The target is an SMI1/KNR4 family protein from Mycobacteriaceae.

Target sequence: MPVDSEPGLTDAEFDRLEQQFDFTFADDHRAYLAAGLPLGAGWPNWRSGGRALQKQLQLPVDGILYAVEWTEFWHDAWDSRPARMKDALRSAKYHLARAPKLLPVFSHHYLPSRESHQPVLSVVRTDVSVVGVDLADYLERDASSPVAATCMIEFWSSLIS

Starting binder sequence: NEYEGKNPFEIYLNQWEKLIKLQRKLRSLIDSGASEEAIAKAARKVAVVAQELADMNIKKMFQ

Backbone model:
């Protein structure tokens, strides 16, 4: 069955999104969305998604912050964990603001901002795995399962077991 | 009605937002020295929503 879709995003729509959310689409991700905008459950609506899109965009960071509070997560490369939870969350937010931004492709599957030909990641809290060696691979394989691939995305790669 | 007509992924996103709000409330109560009873009640609400999210099983939602 065909996926419901709209015409791809225009240059003006890309400019608005990049300014609004302070990121840059990788060239391959941009080309995909320029060719057509898939819609439906799980697909980010980059044209009219409103609050749902914002939530999907925030989810990788929110998942890490949840783990900092509830599972004692602390990344080895961060400064020593502060003793008070309020300070630990502030420190974690500082570090996460400097990690590469992840943009939703579908559901809990994300691409990093800026660089083309990067792995597509499954991100659920601290459970991170590669589900496509790049966007084209992800889209062809219906890739909901982990694949063996090298991933060199700062911070996020460190969560791949 | 926020839940009427919504697809399962929108429900998942809404429950995550609810979890984050409950987490903020719990943290505020702890930081302000609220009673142990108020803190425990808020913590149970966080745990309930966290379990609901786990039961949705996002990794298999679209398989």
């Amino acid at each position: 069955m065909p996926v419901d879709s709209e015409p791809g995003l225009t240059d003006a729509e890309f400019d608005r999104l990049e300014q609004q959310f302070d990121f840059t689409f990788a060239d391959d991700h941009r080309a995909y969305l320029a060719a057509g905008l898939p819609l439906g459950a799980g697909w980010p609506n980059w044209r009219s998604g409103g609050r749902a899109l914002q939530k999907q965009l925030q989810l990788p960071v929110d998942g890490i912050l949840y783990a900092v509070e509830w599972t004692e997560f602390w990344h080895d490369a961060w400064d020593s964990r502060p003793a008070r939870m309020k300070d630990a969350l502030r420190s974690a937010k500082y570090h996460l603001a400097r990690a590469p931004k992840l943009l939703p492709v579908f559901s809990h599957h994300y691409l990093p901002s800026r660089e083309s030909h990067q792995p597509v990641l499954s991100v659920v809290r601290t459970d991170v795995s590669v589900v496509g060696v790049d966007l084209a691979d992800y889209l062809e394989r219906d890739a909901s399962s982990p694949v063996a691939a090298t991933c060199m995305i700062e911070f996020w790669s460190s969560l791949i077991s | 009605n926020e839940y009427e007509g919504k697809n399962p992924f929108e429900i998942y996103l809404n429950q995550w937002e609810k979890l984050i709000k409950l987490q903020r409330k719990l943290r505020s109560l702890i930081d302000s020295g609220a009673s142990e009873e108020a803190i425990a009640k808020a913590a149970r609400k966080v745990a309930v929503v966290a379990q609901e999210l786990a039961d949705m099983n996002i990794k298999k939602m679209f398989q």

The structures and binding outcomes here are all computed predictions, with no experimental measurements behind them.

## Round 1: Trp16Phe and Lys59Ile

After Trp16Phe and Lys59Ile, does predicted binding go down? Yes, a long way. In the starting design, our first parent, Trp16 on helix 1 lies against target Leu59, Gly63, Tyr66 and Arg125. The binder's loop residue Lys59 touches target Val124 and forms a salt bridge with Asp127. The edits shrink the ring and remove the charge, and the variant has no reliable modelled placement. Either could be responsible, and neither is kept.

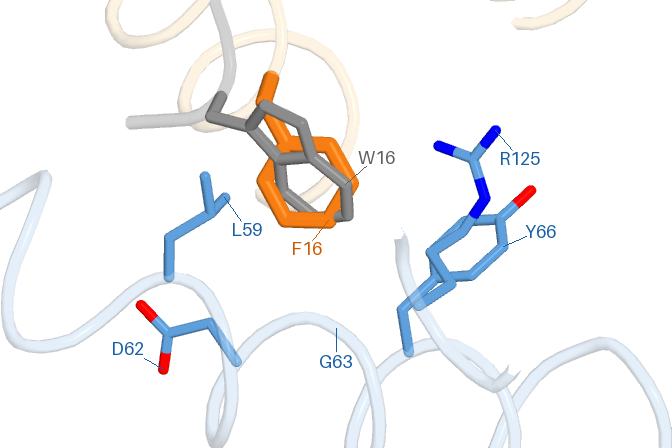
Trp16Phe, with the old side chain in gray, the new one in orange, and target residues including Leu59, Tyr66 and Arg125 in blue. In every panel, a dashed line is a polar contact in that particular model; the text goes by what most predictions agree on, which may be fewer bonds.

## Round 2: Glu17Leu and Phe62His

Does pairing Glu17Leu with Phe62His improve binding, or is it a liability? It's predicted to be a severe liability. The parent's Glu17, on helix 1, makes salt bridges to target Arg51 and Lys55, which leucine cannot do. Its loop residue Phe62 rests on target Ala41, Gly42, Phe106 and Ser107, a patch that may suit a more polar ring poorly. No dependable complex emerges, and the parent stays.

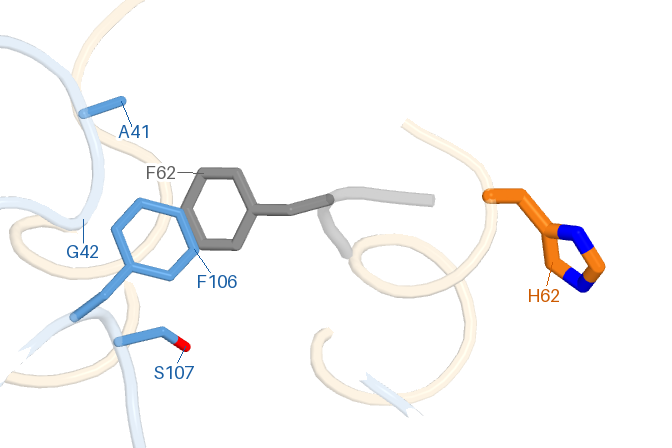
Phe62His, overlaid on the parent's pose, beside target Ala41, Gly42, Phe106 and Ser107.

## Round 3: Ile20Trp and Phe62Tyr

How would binding shift if the binder took on Ile20Trp and Phe62Tyr? It would likely weaken sharply. Ile20 on helix 1 sits against target Asp62, where tryptophan may be too bulky, while tyrosine adds a hydroxyl to the ring that meets target Phe106. Crowding at either site is plausible, but the variant's position is too uncertain to tell.

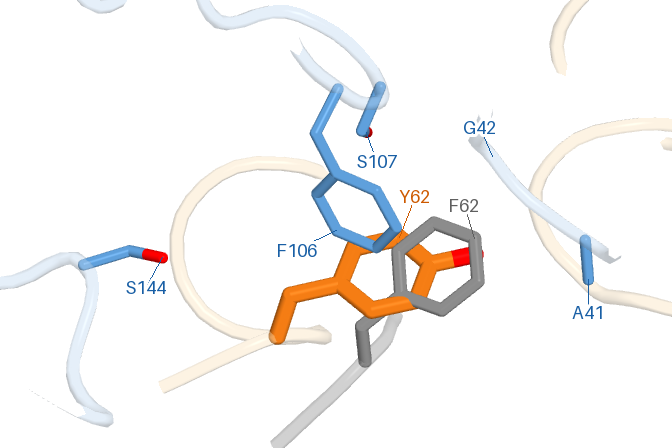
Phe62Tyr near target Ala41, Gly42, Phe106, Ser107 and Ser144.

## Round 4: Asn7Met and Lys59His

Do the loop edits Asn7Met and Lys59His improve complementarity at the interface? No, modelled binding gets much worse. The binder's Asn7 touches target Ala41, whereas methionine finds no lasting partner. His59 trades lysine's contacts with target Val124 and Asp127 for a hydrogen bond to His108, and binder Ile58 also slips off Val124. As in round 1, losing the Asp127 salt bridge may matter, though neither round isolates it.

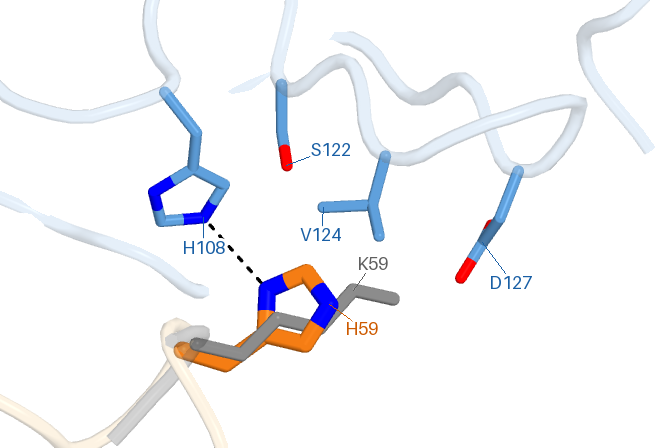
Lys59His among target His108, Ser122, Val124 and Asp127.

## Round 5: Asn14Asp and Ile20Leu

Which direction does predicted affinity move with Asn14Asp and Ile20Leu? Upward. On helix 1, Asp14 turns a hydrogen bond with target Lys55 into a salt bridge, adding charge with little change in shape. Leu20 keeps the contact with target Asp62 and, branching farther from the backbone, also reaches Tyr66. Binder Lys59 loses touch with target Val124. Either edit could supply the gain, and both go into the new parent.

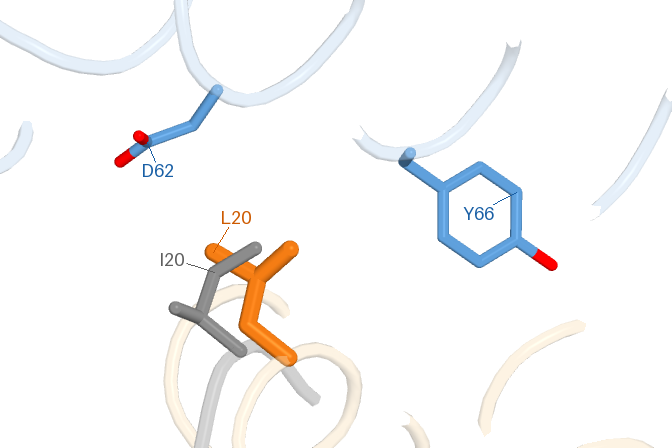
Ile20Leu beside target Asp62 and Tyr66.

## Round 6: Phe62Trp

After Phe62Trp, does computed binding go down? No, it stays about level. Tryptophan covers the same target patch of Ala41, Gly42, Phe106 and Ser107, and adds a hydrogen bond to Ser107. Elsewhere, binder Lys59 regains target Val124 while binder Leu20 loses target Tyr66. The site seems to accept a larger aromatic ring without rewarding it, so Phe62 stays.

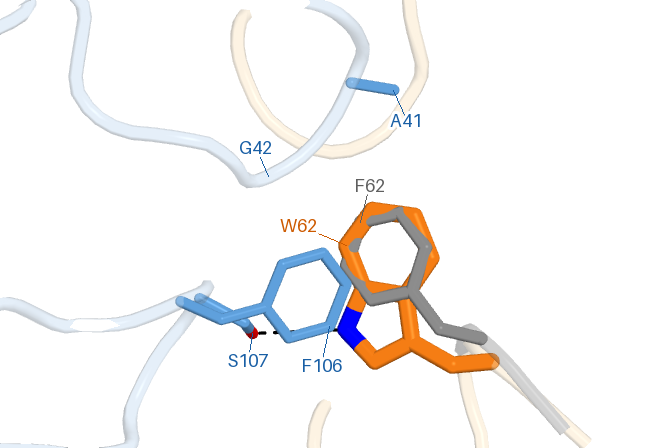
Phe62Trp with target Ala41, Gly42, Phe106 and Ser107.

## Round 7: Phe9Ala and Leu13Val

Do Phe9Ala and Leu13Val improve binding, or are they a liability? Together they're a major liability in the prediction. Early in the parent's helix 1, Phe9 leans on target Gly42, Gln56 and Ser107, and Leu13 on target Ala52, Lys55 and Gln56. Both edits remove nonpolar surface, and valine is also less suited to a helix, which may explain why no convincing bound arrangement appears.

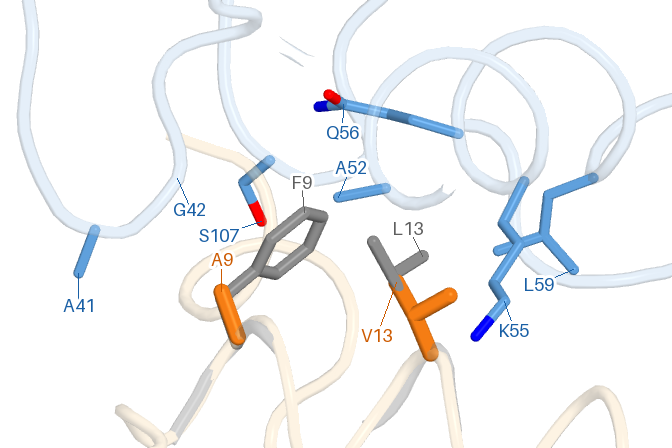
Phe9Ala and Leu13Val, overlaid on the parent's pose, near target Gly42, Ala52, Lys55, Gln56 and Ser107.

## Round 8: Asn7Ser and Trp16Ile

How would binding shift with Asn7Ser and Trp16Ile? It is expected to weaken greatly. Serine shortens the binder side chain that meets target Ala41, and compact isoleucine probably cannot span target Leu59, Gly63, Tyr66 and Arg125 as the flat tryptophan ring does. The variant cannot be placed with confidence, and the two effects can't be separated.

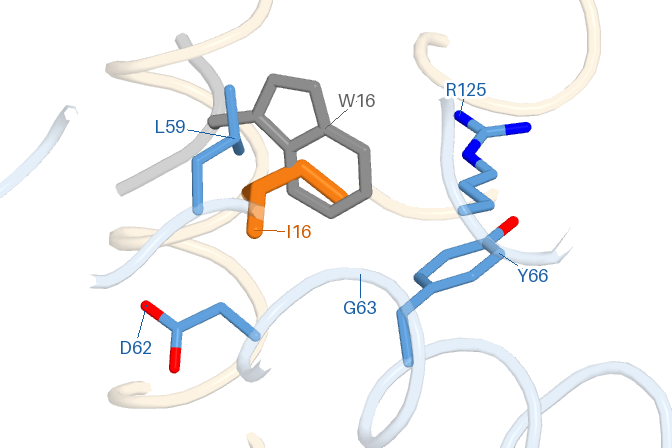
Trp16Ile among target Leu59, Asp62, Gly63, Tyr66 and Arg125.

## Round 9: Ile58Gln

Does Ile58Gln give a better fit to the target? No, predicted binding is far worse. In the parent, this loop isoleucine nestles against target His108 and Val124. With glutamine there, no trustworthy complex is found. Because the edit comes alone, the loss belongs to position 58, and the likely reason is that a polar amide is a poor substitute for nonpolar packing.

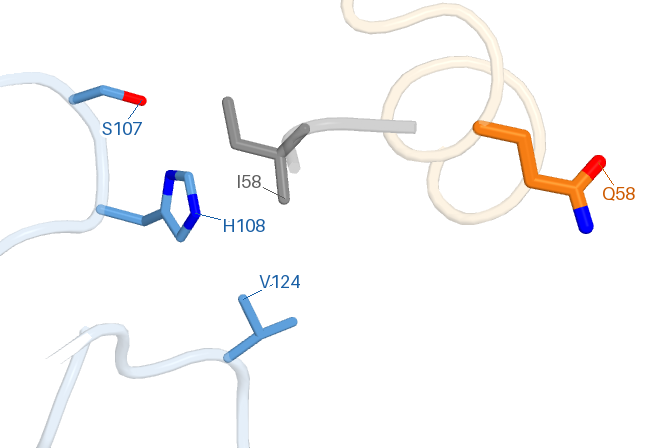
Ile58Gln, overlaid on the parent's pose, near target Ser107, His108 and Val124.

## Round 10: Leu13Thr and Arg27Tyr

Which way does computed affinity move with Leu13Thr and Arg27Tyr? Steeply downward. Threonine offers a smaller, more polar surface to target Ala52, Lys55 and Gln56. Farther along helix 1, the parent's Arg27 touches target Met85 and pairs with the charge on Glu69, a pairing tyrosine cannot reproduce. Both could hurt, but the new contacts are too uncertain to read.

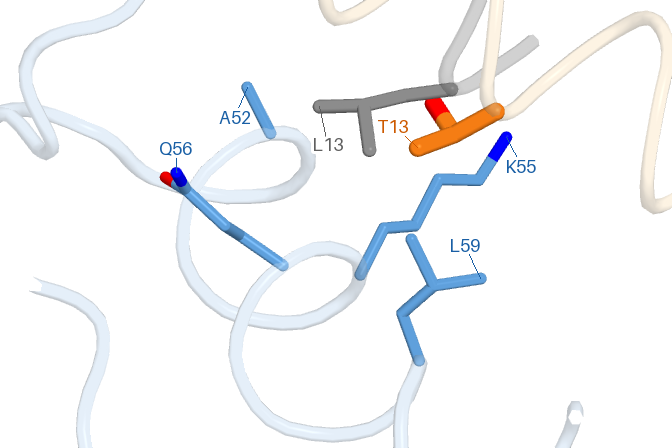
Leu13Thr beside target Ala52, Lys55, Gln56 and Leu59.

## Round 11: Gln15Lys and Ala50Glu

After Gln15Lys and Ala50Glu, does predicted binding drop? No, it rises. On helix 2, Ala50 only grazes target Tyr66, but glutamate lies against that ring, hydrogen-bonds to the tyrosine and forms a salt bridge with target Arg125. Binder Lys59 regains target Val124, while binder Leu20 loses Tyr66. Position 15 on helix 1 has no persistent target contact before or after, so Glu50 is the likelier contributor, though it is not tested alone. Both edits are carried forward.

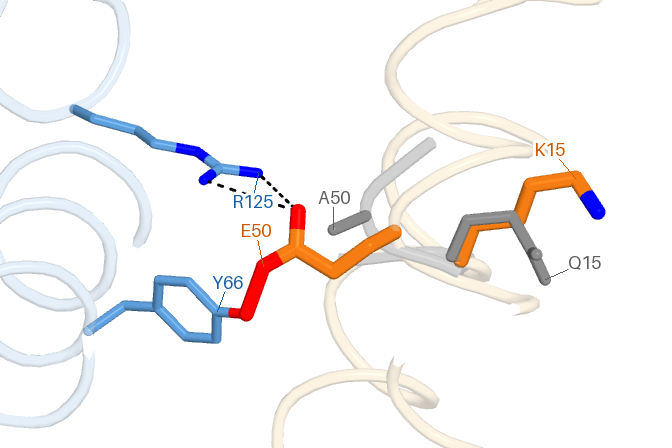
Ala50Glu and Gln15Lys, with target Tyr66 and Arg125.

## Round 12: Gln23Gly

Does Gln23Gly improve binding, or is it a liability? It improves modelled binding. Gln23 on helix 1 contacts target Tyr66, Glu69 and Trp70, with a hydrogen bond to Glu69, whereas glycine merely brushes Trp70. Its neighbors benefit, however: binder Leu20 returns to Tyr66, and binder Arg27 and Ile30 both settle onto Trp70. Glycine usually costs helix stability, but removing this side chain may let the helix sit closer. Gly23 joins the parent.

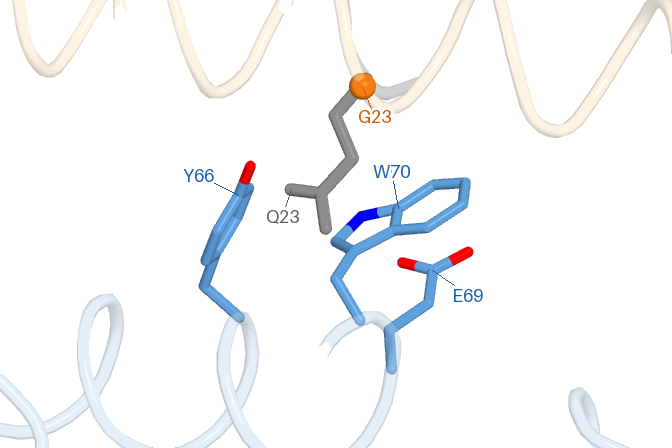
Gln23Gly near target Tyr66, Glu69 and Trp70.

## Round 13: Leu19Glu

How would binding shift if the binder took on Leu19Glu? It would likely weaken. Leu19 on helix 1 rests on target Tyr66. Glutamate keeps that contact and adds both a hydrogen bond to it and a salt bridge to target Arg125. Yet binder Leu20 and Glu50 lose their hold on Tyr66. The two glutamates may be competing for the same site, so the new bonds come at a neighbor's expense.

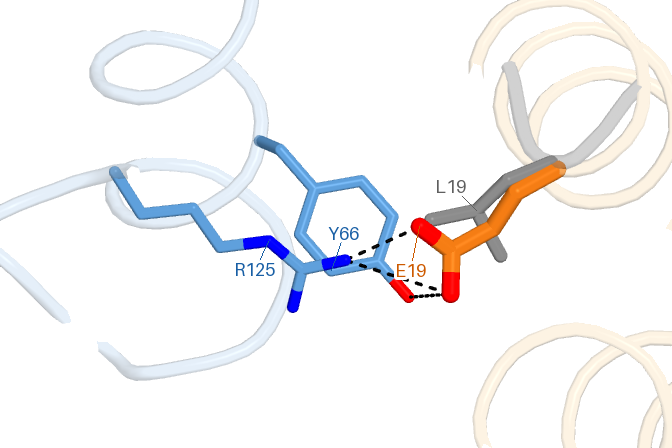
Leu19Glu beside target Tyr66 and Arg125.

## Round 14: Leu13Met and Arg27Tyr

Do Leu13Met and Arg27Tyr improve complementarity? No, predicted binding worsens. Met13 retains leucine's contacts with target Ala52, Lys55 and Gln56, though binder Glu17 stops packing against Lys55. Tyr27 still meets target Trp70 and Met85 but gives up Glu69, and binder Ile30 leaves Trp70. The missing salt bridge to Glu69 is a reasonable suspect.

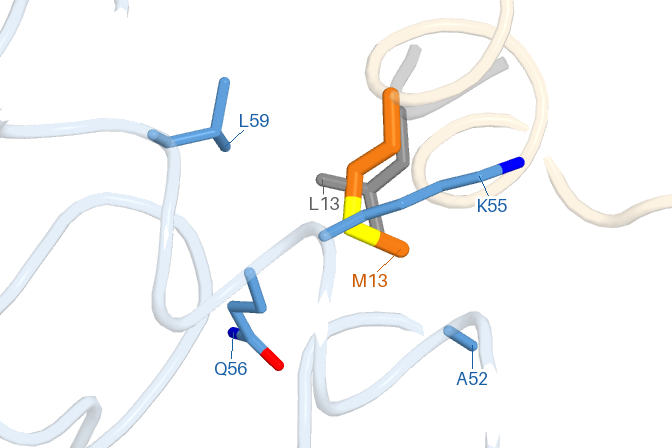
Leu13Met with target Ala52, Lys55, Gln56 and Leu59.

## Round 15: Arg27Glu and Glu50Ile

Which direction does modelled affinity take with Arg27Glu and Glu50Ile? Far downward. Glu27 puts a negative charge beside target Glu69, where arginine supplied a positive one. Ile50 still touches target Tyr66 but forfeits the hydrogen bond and the Arg125 salt bridge. Binder Leu20 and Ile30 lose contacts too. New packing, of binder Tyr12 on target Leu59 and binder Val46 on target Trp70, apparently cannot make up for the poorer charge match.

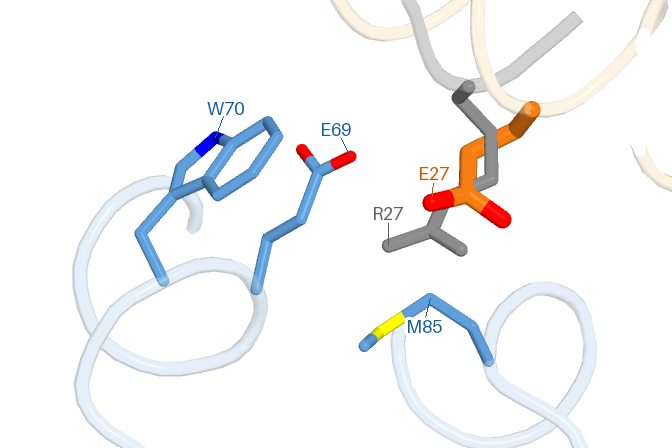
Arg27Glu near target Glu69, Trp70 and Met85.

## Round 16: Trp16Phe

After Trp16Phe alone, does predicted binding go down? No, it holds roughly level. Phenylalanine keeps target Leu59 and picks up Asp62 while giving up Gly63, Tyr66 and Arg125, so a smaller ring seems sufficient. This casts suspicion on Lys59Ile in round 1, although the parent has changed since then and may now be more forgiving. Trp16 stays.

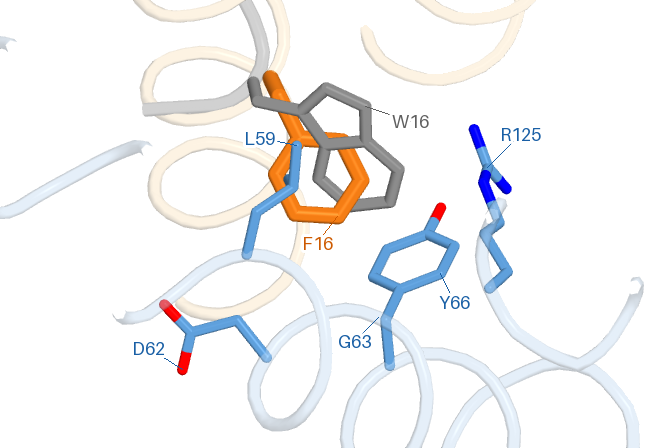
Trp16Phe among target Leu59, Asp62, Gly63, Tyr66 and Arg125.

## Round 17: Glu50Asp

Is Glu50Asp an improvement or a liability? Neither; it's predicted to be about neutral. The shorter acid no longer reaches target Tyr66 but preserves the salt bridge with target Arg125. That suggests the charge pair matters more at this position than the tyrosine contacts do. The parent keeps Glu50.

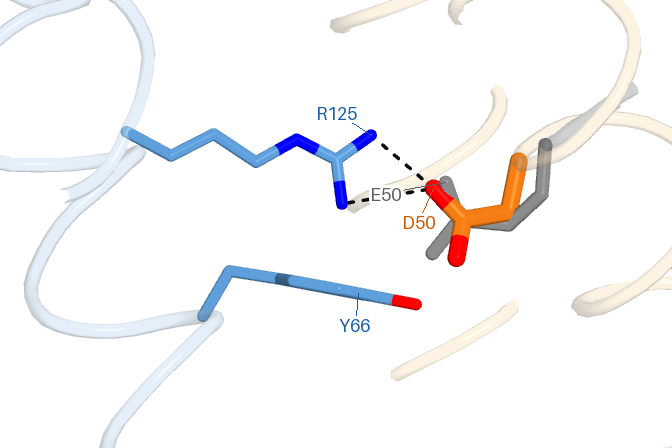
Glu50Asp beside target Tyr66 and Arg125.

## Round 18: Ile58Met and Phe62Ile

How would binding respond to Ile58Met and Phe62Ile? It is expected to weaken. Met58 holds on to target His108 but loses Val124. Ile62 keeps target Phe106 but exchanges Ala41, Gly42 and Ser107 for His108 and Ser144. Both replacements are hydrophobic, so shape appears to matter in this loop too, though the blame can't be divided between them.

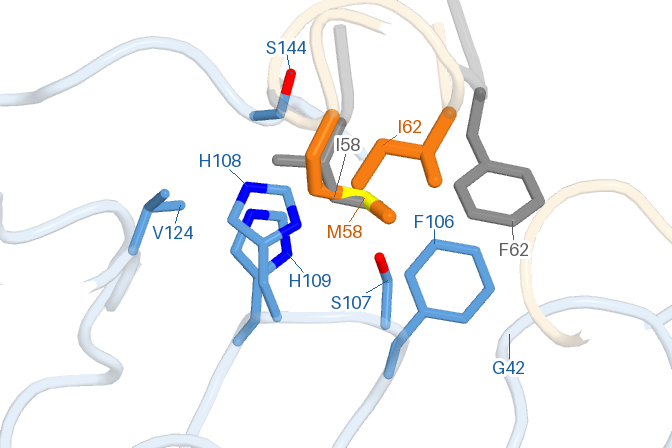
Phe62Ile and Ile58Met near target Gly42, Phe106, Ser107, His108, Val124 and Ser144.

## Round 19: Leu13Met

Does Leu13Met alone improve the fit at the interface? No, computed binding is essentially unchanged, and Leu13 stays. Methionine again covers target Ala52, Lys55 and Gln56, and binder Glu17 again loses its packing against Lys55. Since round 14 has the same parent, its decline most likely comes from Arg27Tyr.

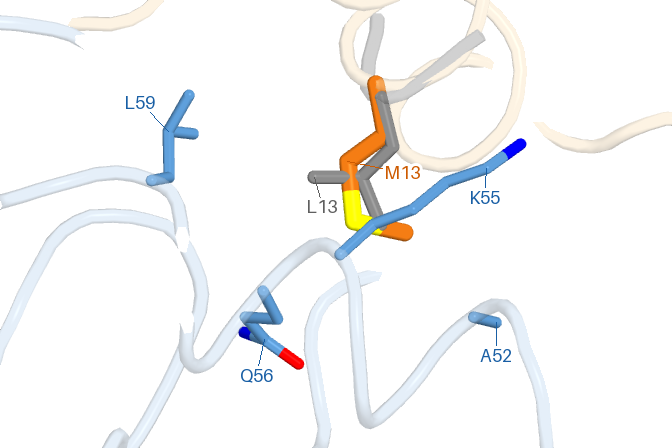
Leu13Met beside target Ala52, Lys55, Gln56 and Leu59.

## What this target wants

The best design is the one from round 12, which carries Asn14Asp, Gln15Lys, Ile20Leu, Gln23Gly and Ala50Glu. It is predicted to bind far better than the start, with a confidently modelled interface.

Final binder sequence: NEYEGKNPFEIYLDKWEKLLKLGRKLRSLIDSGASEEAIAKAARKVAVVEQELADMNIKKMFQ

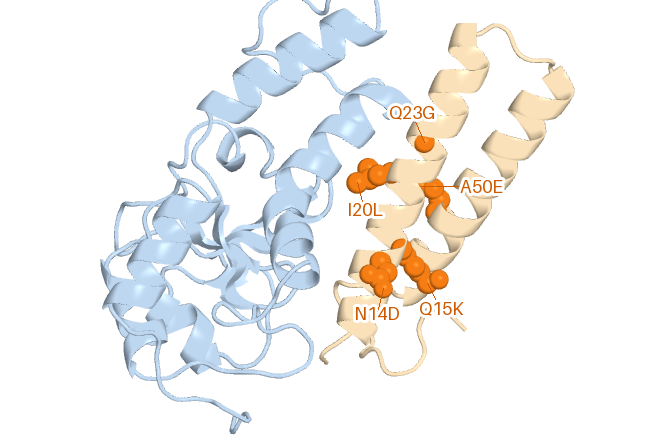
The final complex, with the target in pale blue, the binder in pale orange, and side chains that differ from the start as orange spheres.

The predictions favor a hydrophobic face along binder helix 1: Phe9, leucine or methionine at 13, tryptophan or phenylalanine at 16, and leucines at 19 and 20 against target Tyr66. Glycine is preferred to glutamine at 23, apparently because it lets binder Arg27 and Ile30 join Leu26 on target Trp70. In the binder's closing loop, they favor isoleucine at 58 and phenylalanine or tryptophan at 62.

Around that packing, the favored designs match the target's charges. Binder Asp14 and Glu17 face the basic patch of target Arg51 and Lys55, binder Arg27 meets target Glu69, either acid at binder position 50 meets target Arg125, and binder Lys59 meets target Asp127.

The clearest things to avoid are glutamine at 58 and an extra acid at 19. Paired edits also argue, less directly, against shrinking 9 and 13, putting a bulky ring at 20, replacing the rings at 16 or 62 with isoleucine, and removing or reversing the matched charges.